Q: The target is a cyclic nucleotide-binding domain-containing protein from the Terrabacteria group.

Target sequence: MGILRDRLTRGAQLRDSLAEVPLFSSCSKRDLQIIARHIHVIELPPETVLIREGERGDAFYVLLEGDATVSQDGHETAVIRAGDHFGELALLDPAPRDATVTAGTDVTVGVLGARAFNAIVRDVPGMNGKLLRALAHRLRQADLERPAPT

Starting minibinder: MPRRKIRLTSRDFQRLVELLIRRMRRRGIRVSPALLRSLARIARIDEEVDVEDYEEMLEVFTR

Structure prediction before any mutation:
């Protein structure tokens, strides 16, 4: 009884968090269900390093429970809270990580690696169009932050 | 109500990708080799796209 309810709640929680990810902004509820099936959910203790500055990585994360800290050059710069996501650009444009992310509490995270992302591109109808639309949204946002001189 | 769809060819996607790259460069945004490889993959396929999404991409990429 409680176990089934907990699994349904976690699934909905994951899909709600995915809906806020810019790369998936054009995805339907059905599409998000498909994407969620490719996400590996793990629990990790405090002080676990999720992302290490300077390492190459191609994984995207959704923080479902707990808090994590972001640090750069040894200085804490931000806190990641339950419902937040991080690392989504690595799915399209892998690069050395520019910050370290460390669990501040016990955390539950959803993890999506590049191999699983390639499977999503096969499995979600029209995913290439959705990715291009997500890039259009990012470019529009950049224009709003730095509009052209008039 | 059914969403209107348009089938885009690989040639159509190639045009969208070229417009995107040009737009990014005009904004001074670096287009990394990894992003170029991802975009090249997108430019090789045919698929259906919502008409509204296609119109938005064209509008943004041609500014």
């Amino acid at each position: 009884m409680g176990i089934l309810r907990d699994r349904l709640t976690r699934g909905a929680q994951l899909r709600d968090s995915l809906a806020e990810v810019p790369l998936f902004s054009s995805c339907s509820k059905r599409d998000l269900q498909i994407i969620a099936r490719h996400i590996h959910v793990i629990e990790l203790p405090p002080e676990t390093v999720l992302i290490r500055e300077g390492e190459r990585g191609d994984a995207f994360y959704v923080l479902l429970e707990g808090d994590a800290t972001v640090s750069q050059d040894g200085h804490e710069t931000a806190v990641i809270r339950a419902g937040d996501h991080f690392g989504e650009l690595a799915l399209l444009d892998p690069a050395p990580r520019d910050a370290t992310v460390t669990a501040g509490t016990d955390v539950t995270v959803g993890v999506l690696g590049a191999r699983a992302f390639n499977a999503i591109v096969r499995d979600v109808p029209g995913m290439n169009g959705k990715l291009l639309r997500a890039l259009a949204h990012r470019l529009r946002q950049a224009d709003l932050e730095r509009p052209a001189p008039t | 109500m059914p969403r209107r769809k348009i089938r885009l060819t690989s040639r159509d996607f190639q045009r969208l990708v070229e417009l995107l790259i040009r737009r990014m460069r005009r904004r001074g945004i670096r287009v990394s080799p990894a992003l170029l490889r991802s975009l090249a993959r997108i430019a090789r396929i045919d698929e259906e796209v919502d008409v509204e999404d296609y119109e938005e991409m064209l509008e943004v990429f041609t500014r």

A: All structures and outcomes here are predictions, with no measurement of binding behind them.

Q: What happens with methionine in place of Phe13 and valine in place of Glu56 in the binder?

A: Predicted affinity increases, and this candidate becomes the reference. Met13, in the first helix, keeps phenylalanine's contact with the target's Leu132 and also reaches Asn128. In the third helix, Val56 gives up glutamate's salt bridges to the target's Arg133 and Arg140, only grazing the latter. The binder's Val17 also settles against Leu132. Better packing may outweigh the lost charge pairs, but neither mutation can be credited alone.

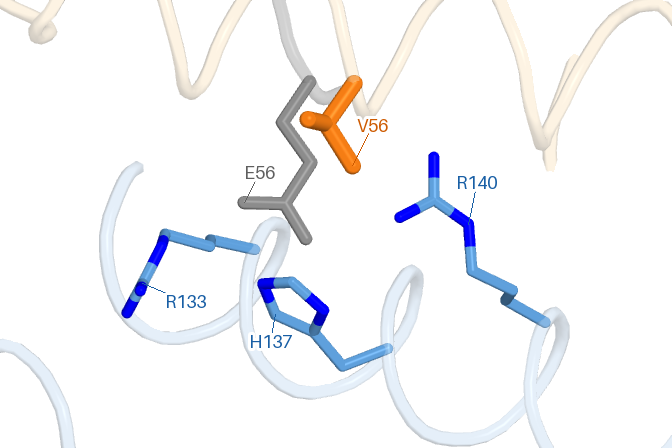
Valine in place of Glu56 near the target's Arg133, His137 and Arg140, with the old side chain gray, the new one orange and target residues blue. The close-ups each come from a single predicted structure, whose polar contacts are dashed; the text counts only contacts that most of the models share.

Q: What about tyrosine in place of Val56, with isoleucine in place of Met57?

A: Predicted affinity is about the same, so the reference stays. The larger Tyr56 lies against the target's Arg133, Ala136, His137 and Arg140, and hydrogen-bonds to His137. Ile57 touches the target's Leu132 and Arg133, as methionine does. The added contacts bring the pair no net benefit.

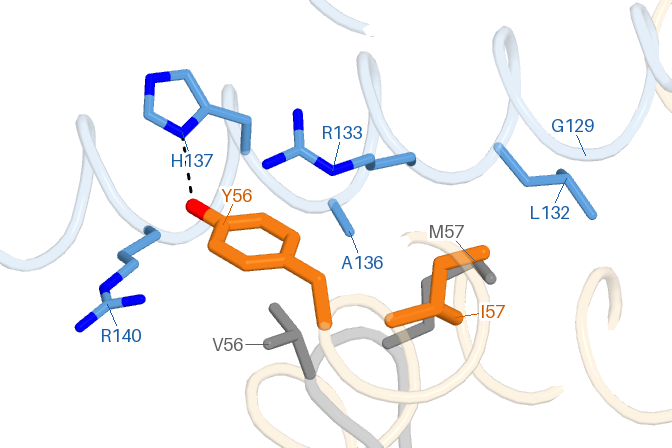
Tyrosine at 56 and isoleucine at 57, beside the target's Leu132, Arg133, Ala136, His137 and Arg140.

Q: And asparagine in place of Ile42?

A: Predicted affinity decreases sharply. Ile42, in the second helix, rests on the target's Asn128, Leu131 and Leu132. Asn42 instead meets the target's Val121 and hydrogen-bonds to Asn128 through its own backbone. The binder also loses contacts from Met13 to Leu132 and from Ser32 and Leu35 to the target's Asp93. A polar amide probably suits this leucine patch poorly, shifting the pose. Ile42 stays.

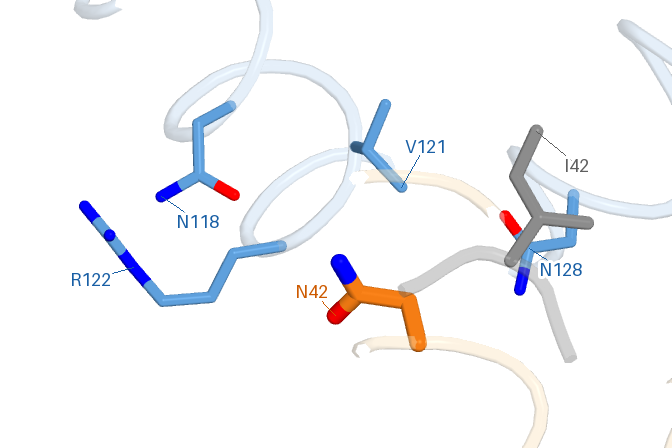
Asparagine in place of Ile42, with the old binder overlaid on the new pose, near the target's Asn118, Val121, Arg122 and Asn128.

Q: How does the binder fare with isoleucine in place of Arg27 and leucine in place of Asp53?

A: There is a large decrease in predicted affinity, and no reliable placement on the target. In the reference, Arg27 of the first helix forms a salt bridge with the target's Asp143 and a hydrogen bond to the Ala142 backbone. Asp53, in the third helix, pairs with the target's Arg133. Hydrocarbon side chains can make none of these bonds, though which loss matters is unclear. Neither mutation is kept.

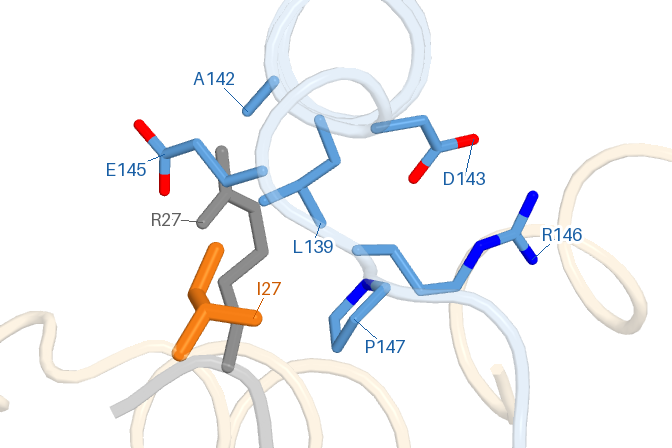
Isoleucine in place of Arg27, near the target's Leu139, Ala142, Asp143 and Arg146.

Q: Suppose histidine goes in place of Arg27, and alanine in place of Leu39?

A: Predicted affinity decreases steeply, the pose is again uncertain, and the reference stands. Histidine is shorter than arginine and mostly neutral, so it is a poor substitute opposite the target's Asp143. Leu39 only brushes the target's Leu132 and Leu135, but could help support the binder's fold. Arg27 looks important, although both candidates that replace it carry another mutation.

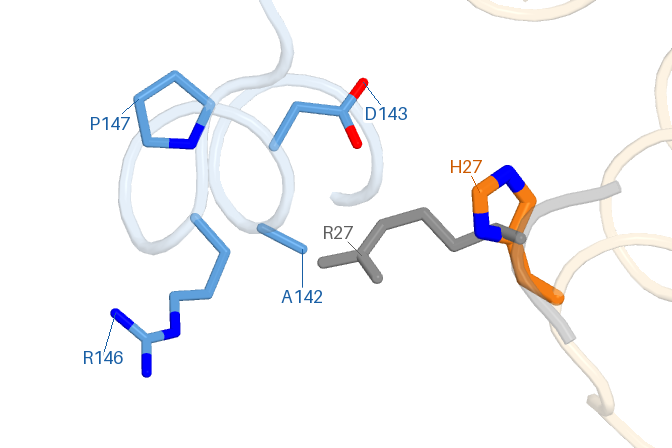
Histidine in place of Arg27, near the target's Ala142, Asp143 and Arg146.

Q: What does isoleucine in place of Met57 do by itself?

A: It decreases predicted affinity, so Met57 stays. Both side chains touch the target's Leu132 and Arg133. The binder's Val49 gains contact with the target's Gly129, while Val17 comes away from Leu132. Flexible methionine may fit here better than branched isoleucine. This also suggests that Tyr56 offsets a cost in the earlier pair.

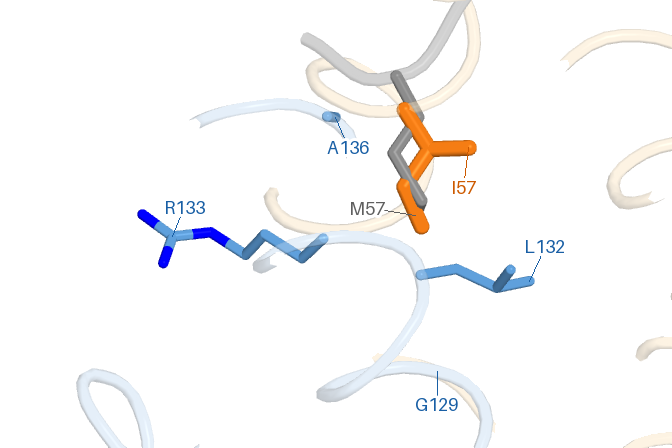
Isoleucine in place of Met57, beside the target's Gly129, Leu132, Arg133 and Ala136.

Q: What comes of arginine in place of Ser32 and valine in place of Ile45?

A: Predicted affinity increases, and both pass into the new reference. Both sit in binder loops. Ser32 hydrogen-bonds to the target's Asp93, whereas Arg32 makes a salt bridge with it and bonds to its backbone. Position 45 only skims the target's Asn128 with either residue. The new charge pair is the likelier cause, though it is not tested alone.

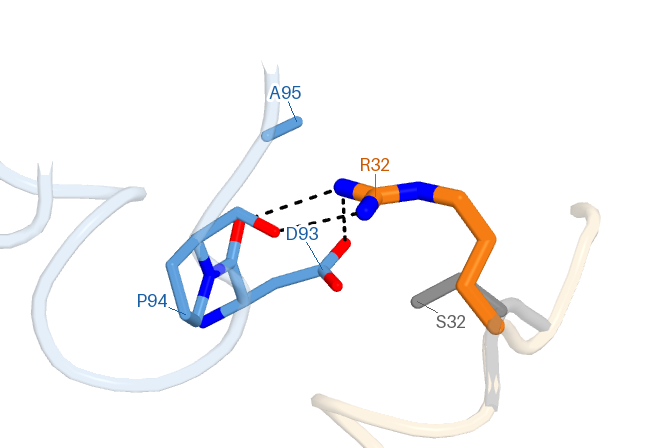
Arginine in place of Ser32, by the target's Asp93, Pro94 and Ala95.

Q: And glutamine in place of both Glu47 and Glu59?

A: Predicted affinity is essentially unchanged, and the reference keeps its glutamates. On the binder's second strand, Gln47 preserves hydrogen bonds to the backbone of the target's Asn128 and Gly129, though not Met127. Gln59, in the third helix, loses the salt bridge to the target's Arg140. Neither charge seems essential, and an amide can still accept hydrogen bonds from backbone.

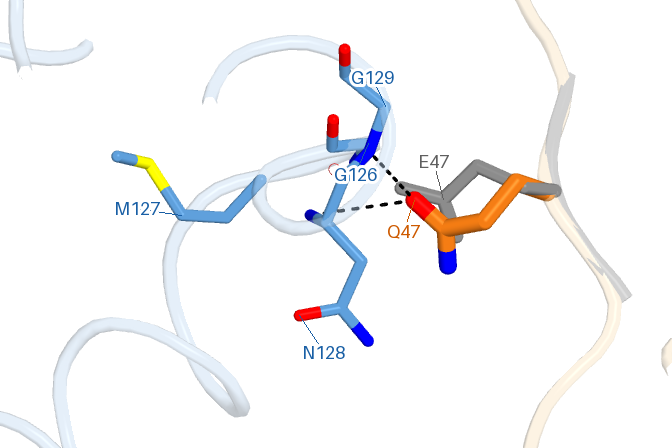
Glutamine in place of Glu47, against the target's Gly126, Met127, Asn128 and Gly129.

Q: What about serine in place of Asp53?

A: An increase in predicted affinity makes this candidate the reference. Ser53 still lies against the target's Arg133, but without aspartate's salt bridge. The contacts do not explain the gain. Perhaps a small neutral group costs less to strip of water than a carboxylate.

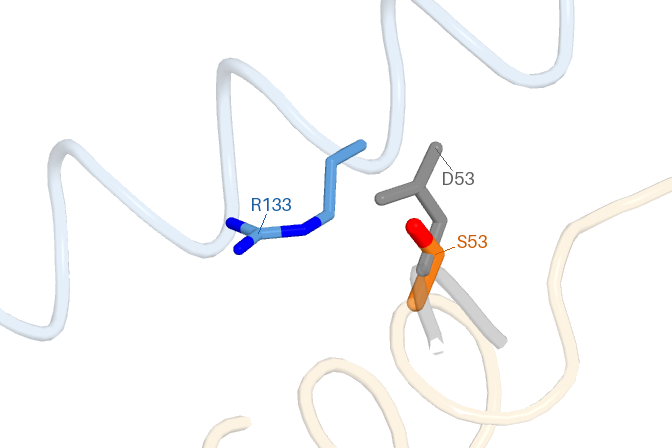
Serine in place of Asp53, next to the target's Arg133.

Q: How does valine in place of Ser38 turn out?

A: Predicted affinity decreases greatly, and Ser38 stays. From the second helix, serine touches the target's Leu92 and hydrogen-bonds to its backbone. Valine keeps the touch but has no hydroxyl for the bond, and the binder's Ile42 loses the target's Leu131. That bond may hold the helix in position.

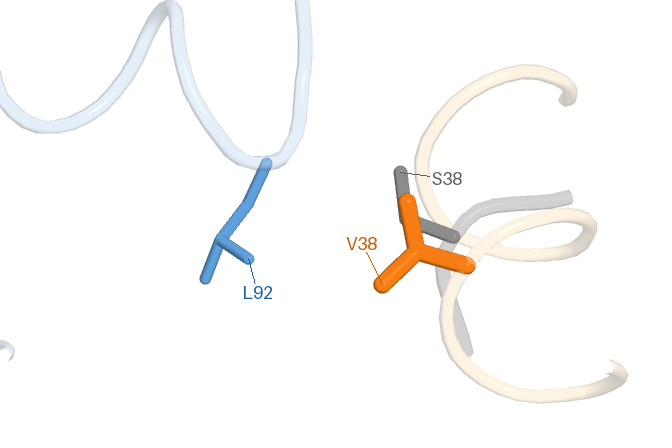
Valine in place of Ser38, next to the target's Leu92.

Q: What if valine goes in place of both Leu16 and Ile42?

A: Predicted affinity decreases, so both are dropped. Val16, in the first helix, hardly reaches the target's Leu132, which leucine packs against. Val42 keeps the target's Asn128 and Leu132, and the binder's Leu20 loses the target's Leu135. The shorter side chains probably leave this hydrophobic patch underfilled, though their separate shares are unknown.

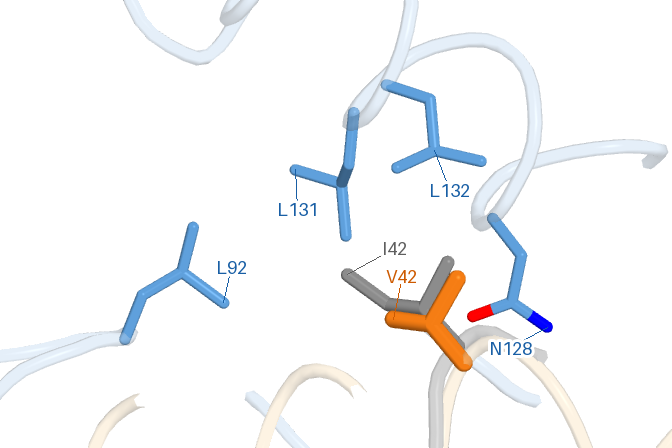
Valine in place of Ile42, among the target's Leu92, Asn128, Leu131 and Leu132.

Q: And aspartate in place of Ile29, with arginine in place of Glu47?

A: The pair decreases predicted affinity sharply and is set aside. Loop position 29 has only slight contact with the target's Leu139, before and after. Arg47 retains the target's Gly126 but loses glutamate's packing and backbone hydrogen bonds at Asn128 and Gly129. Unlike glutamate or glutamine, arginine's side chain cannot accept such bonds. That is a plausible cause, but a charge at hydrophobic position 29 could also contribute.

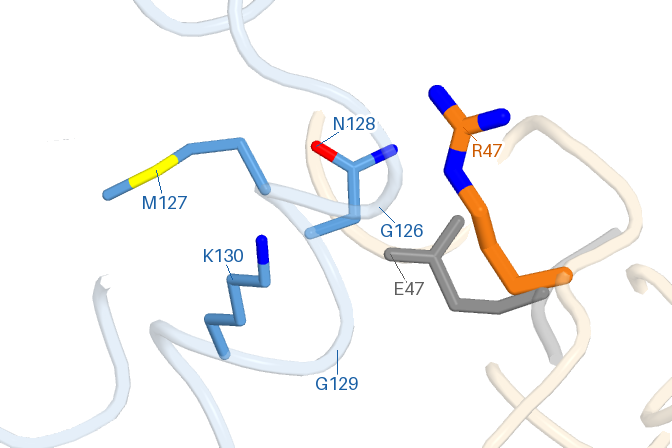
Arginine in place of Glu47, near the target's stretch from Gly126 to Lys130.

Q: What follows from leucine in place of Arg32 and tyrosine in place of Ser38?

A: A large decrease in predicted affinity, leaving the reference as it is. Leu32 cannot form the salt bridge with the target's Asp93, and Tyr38 touches the target's Leu92 without bonding to its backbone. The binder's Met13 and Leu16 also part from the target's Leu132. Either the lost polar bonds or the ring's bulk could be responsible.

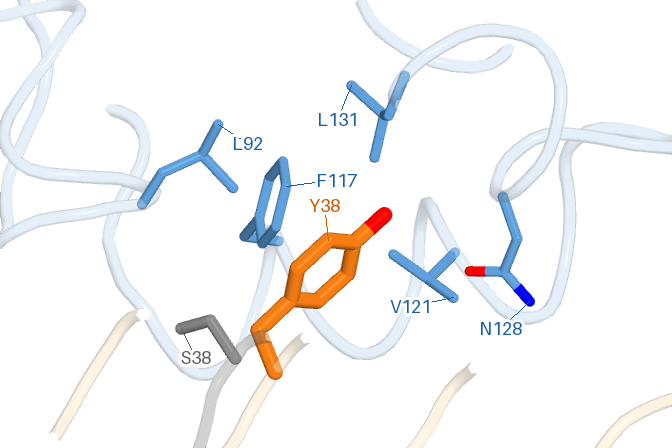
Tyrosine in place of Ser38, near the target's Leu92, Phe117, Val121, Asn128 and Leu131.

Q: What about leucine in place of Ser38, alone?

A: Predicted affinity decreases, so serine remains. Leu38 makes only glancing contact with the target's Leu92 and Phe117. The binder's Arg41 and Ser53 gain hydrogen bonds to the target's Asn118 and Arg133, but Met13 and Val17 leave Leu132. Valine, tyrosine and leucine all forfeit the bond to the Leu92 backbone, suggesting that this spot needs a small, well-placed donor.

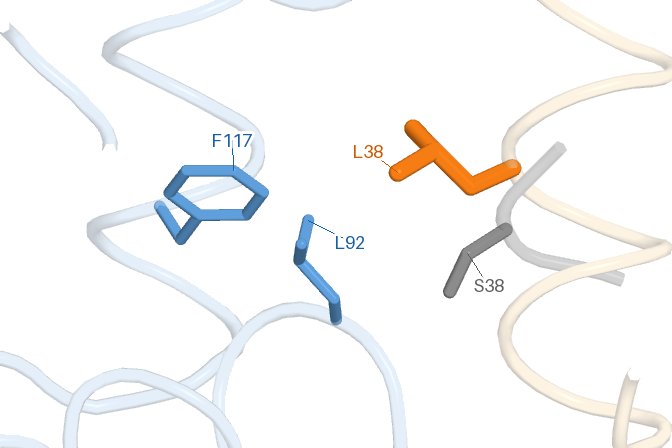
Leucine in place of Ser38, near the target's Leu92 and Phe117.

Q: And tyrosine in place of Phe61?

A: Predicted affinity holds about level, and Phe61 stays. Late in the third helix, either ring rests on the target's Ala136 and Leu139. Tyrosine adds a hydrogen bond to the target's Leu132 backbone, which may merely repay the cost of burying its hydroxyl.

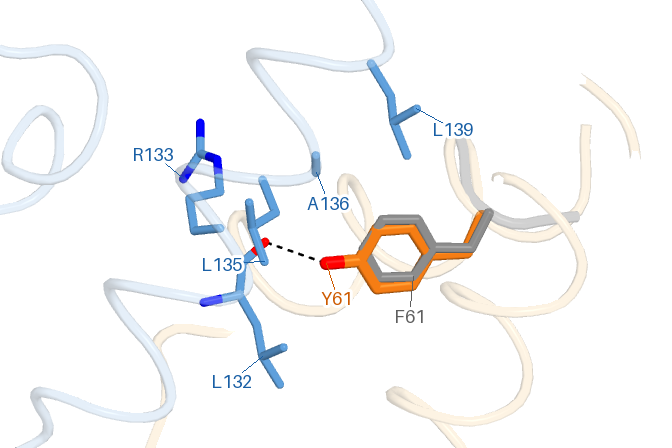
Tyrosine in place of Phe61, beside the target's Leu132, Ala136 and Leu139.

Q: What happens with aspartate in place of Ala34 and lysine in place of Phe61?

A: Predicted affinity decreases steeply, with no dependable pose, and neither is kept. In the reference, Ala34 of the second helix sits against the target's Pro94, and Phe61 covers the target's Ala136 and Leu139. Both mutations put charge at nonpolar contacts, and Asp34 might also be repelled by the target's Asp93. Their effects cannot be separated.

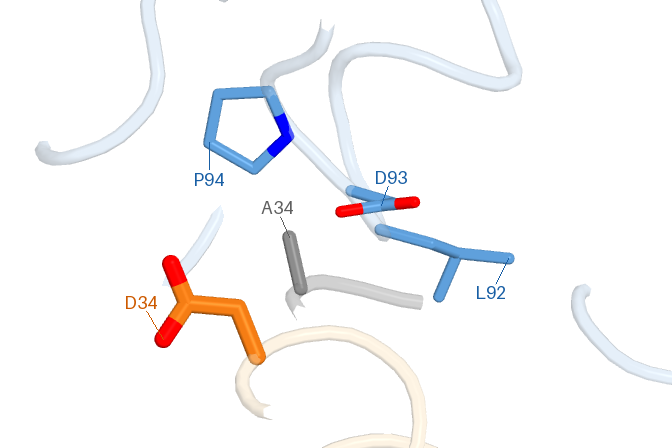
Aspartate in place of Ala34, near the target's Leu92, Asp93 and Pro94.

Q: Which design is best overall?

A: The one combining Met13, Arg32, Val45, Ser53 and Val56. Its predicted affinity is greatly increased over the start, and its interface is modelled with confidence.

Final sequence: MPRRKIRLTSRDMQRLVELLIRRMRRRGIRVRPALLRSLARIARVDEEVDVESYEVMLEVFTR

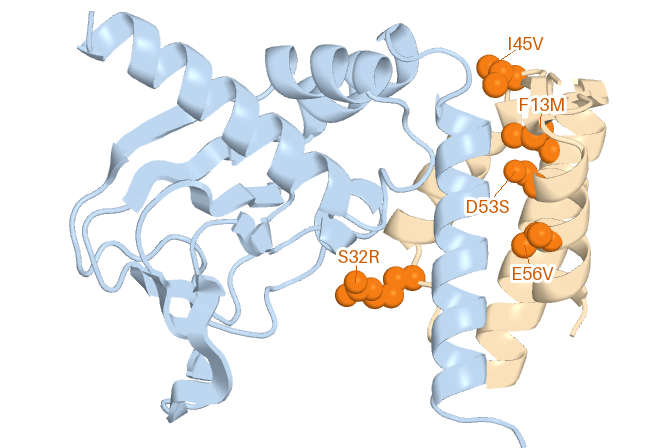
The final complex, with the target pale blue, the binder pale orange and side chains that differ from the start as orange spheres.

Q: So what does this target want from a binder?

A: The predictions favor hydrophobic cover for the target helix bearing Leu131, Leu132, Leu135, Ala136 and Leu139. The binder supplies it with Met13, Leu16, Val17, Leu20, Ile42, Met57, Val60 and an aromatic ring at 61.

Around that patch, they favor serine at binder position 38 for the target's Leu92 backbone, and glutamate or glutamine at 47 for the backbone of Asn128 and Gly129. Arginines at 27 and 32 suit the target's Asp143 and Asp93, though that evidence comes from paired mutations. Opposite the target's Arg133, neutral serine is preferred to aspartate at 53, and the salt bridges from 56 and 59 appear dispensable.

The predictions argue against asparagine at 42, larger side chains at 38 and isoleucine alone at 57. Less certainly, they disfavor shortening 16 and 42, arginine at 47, and charges at 29, 34 or 61.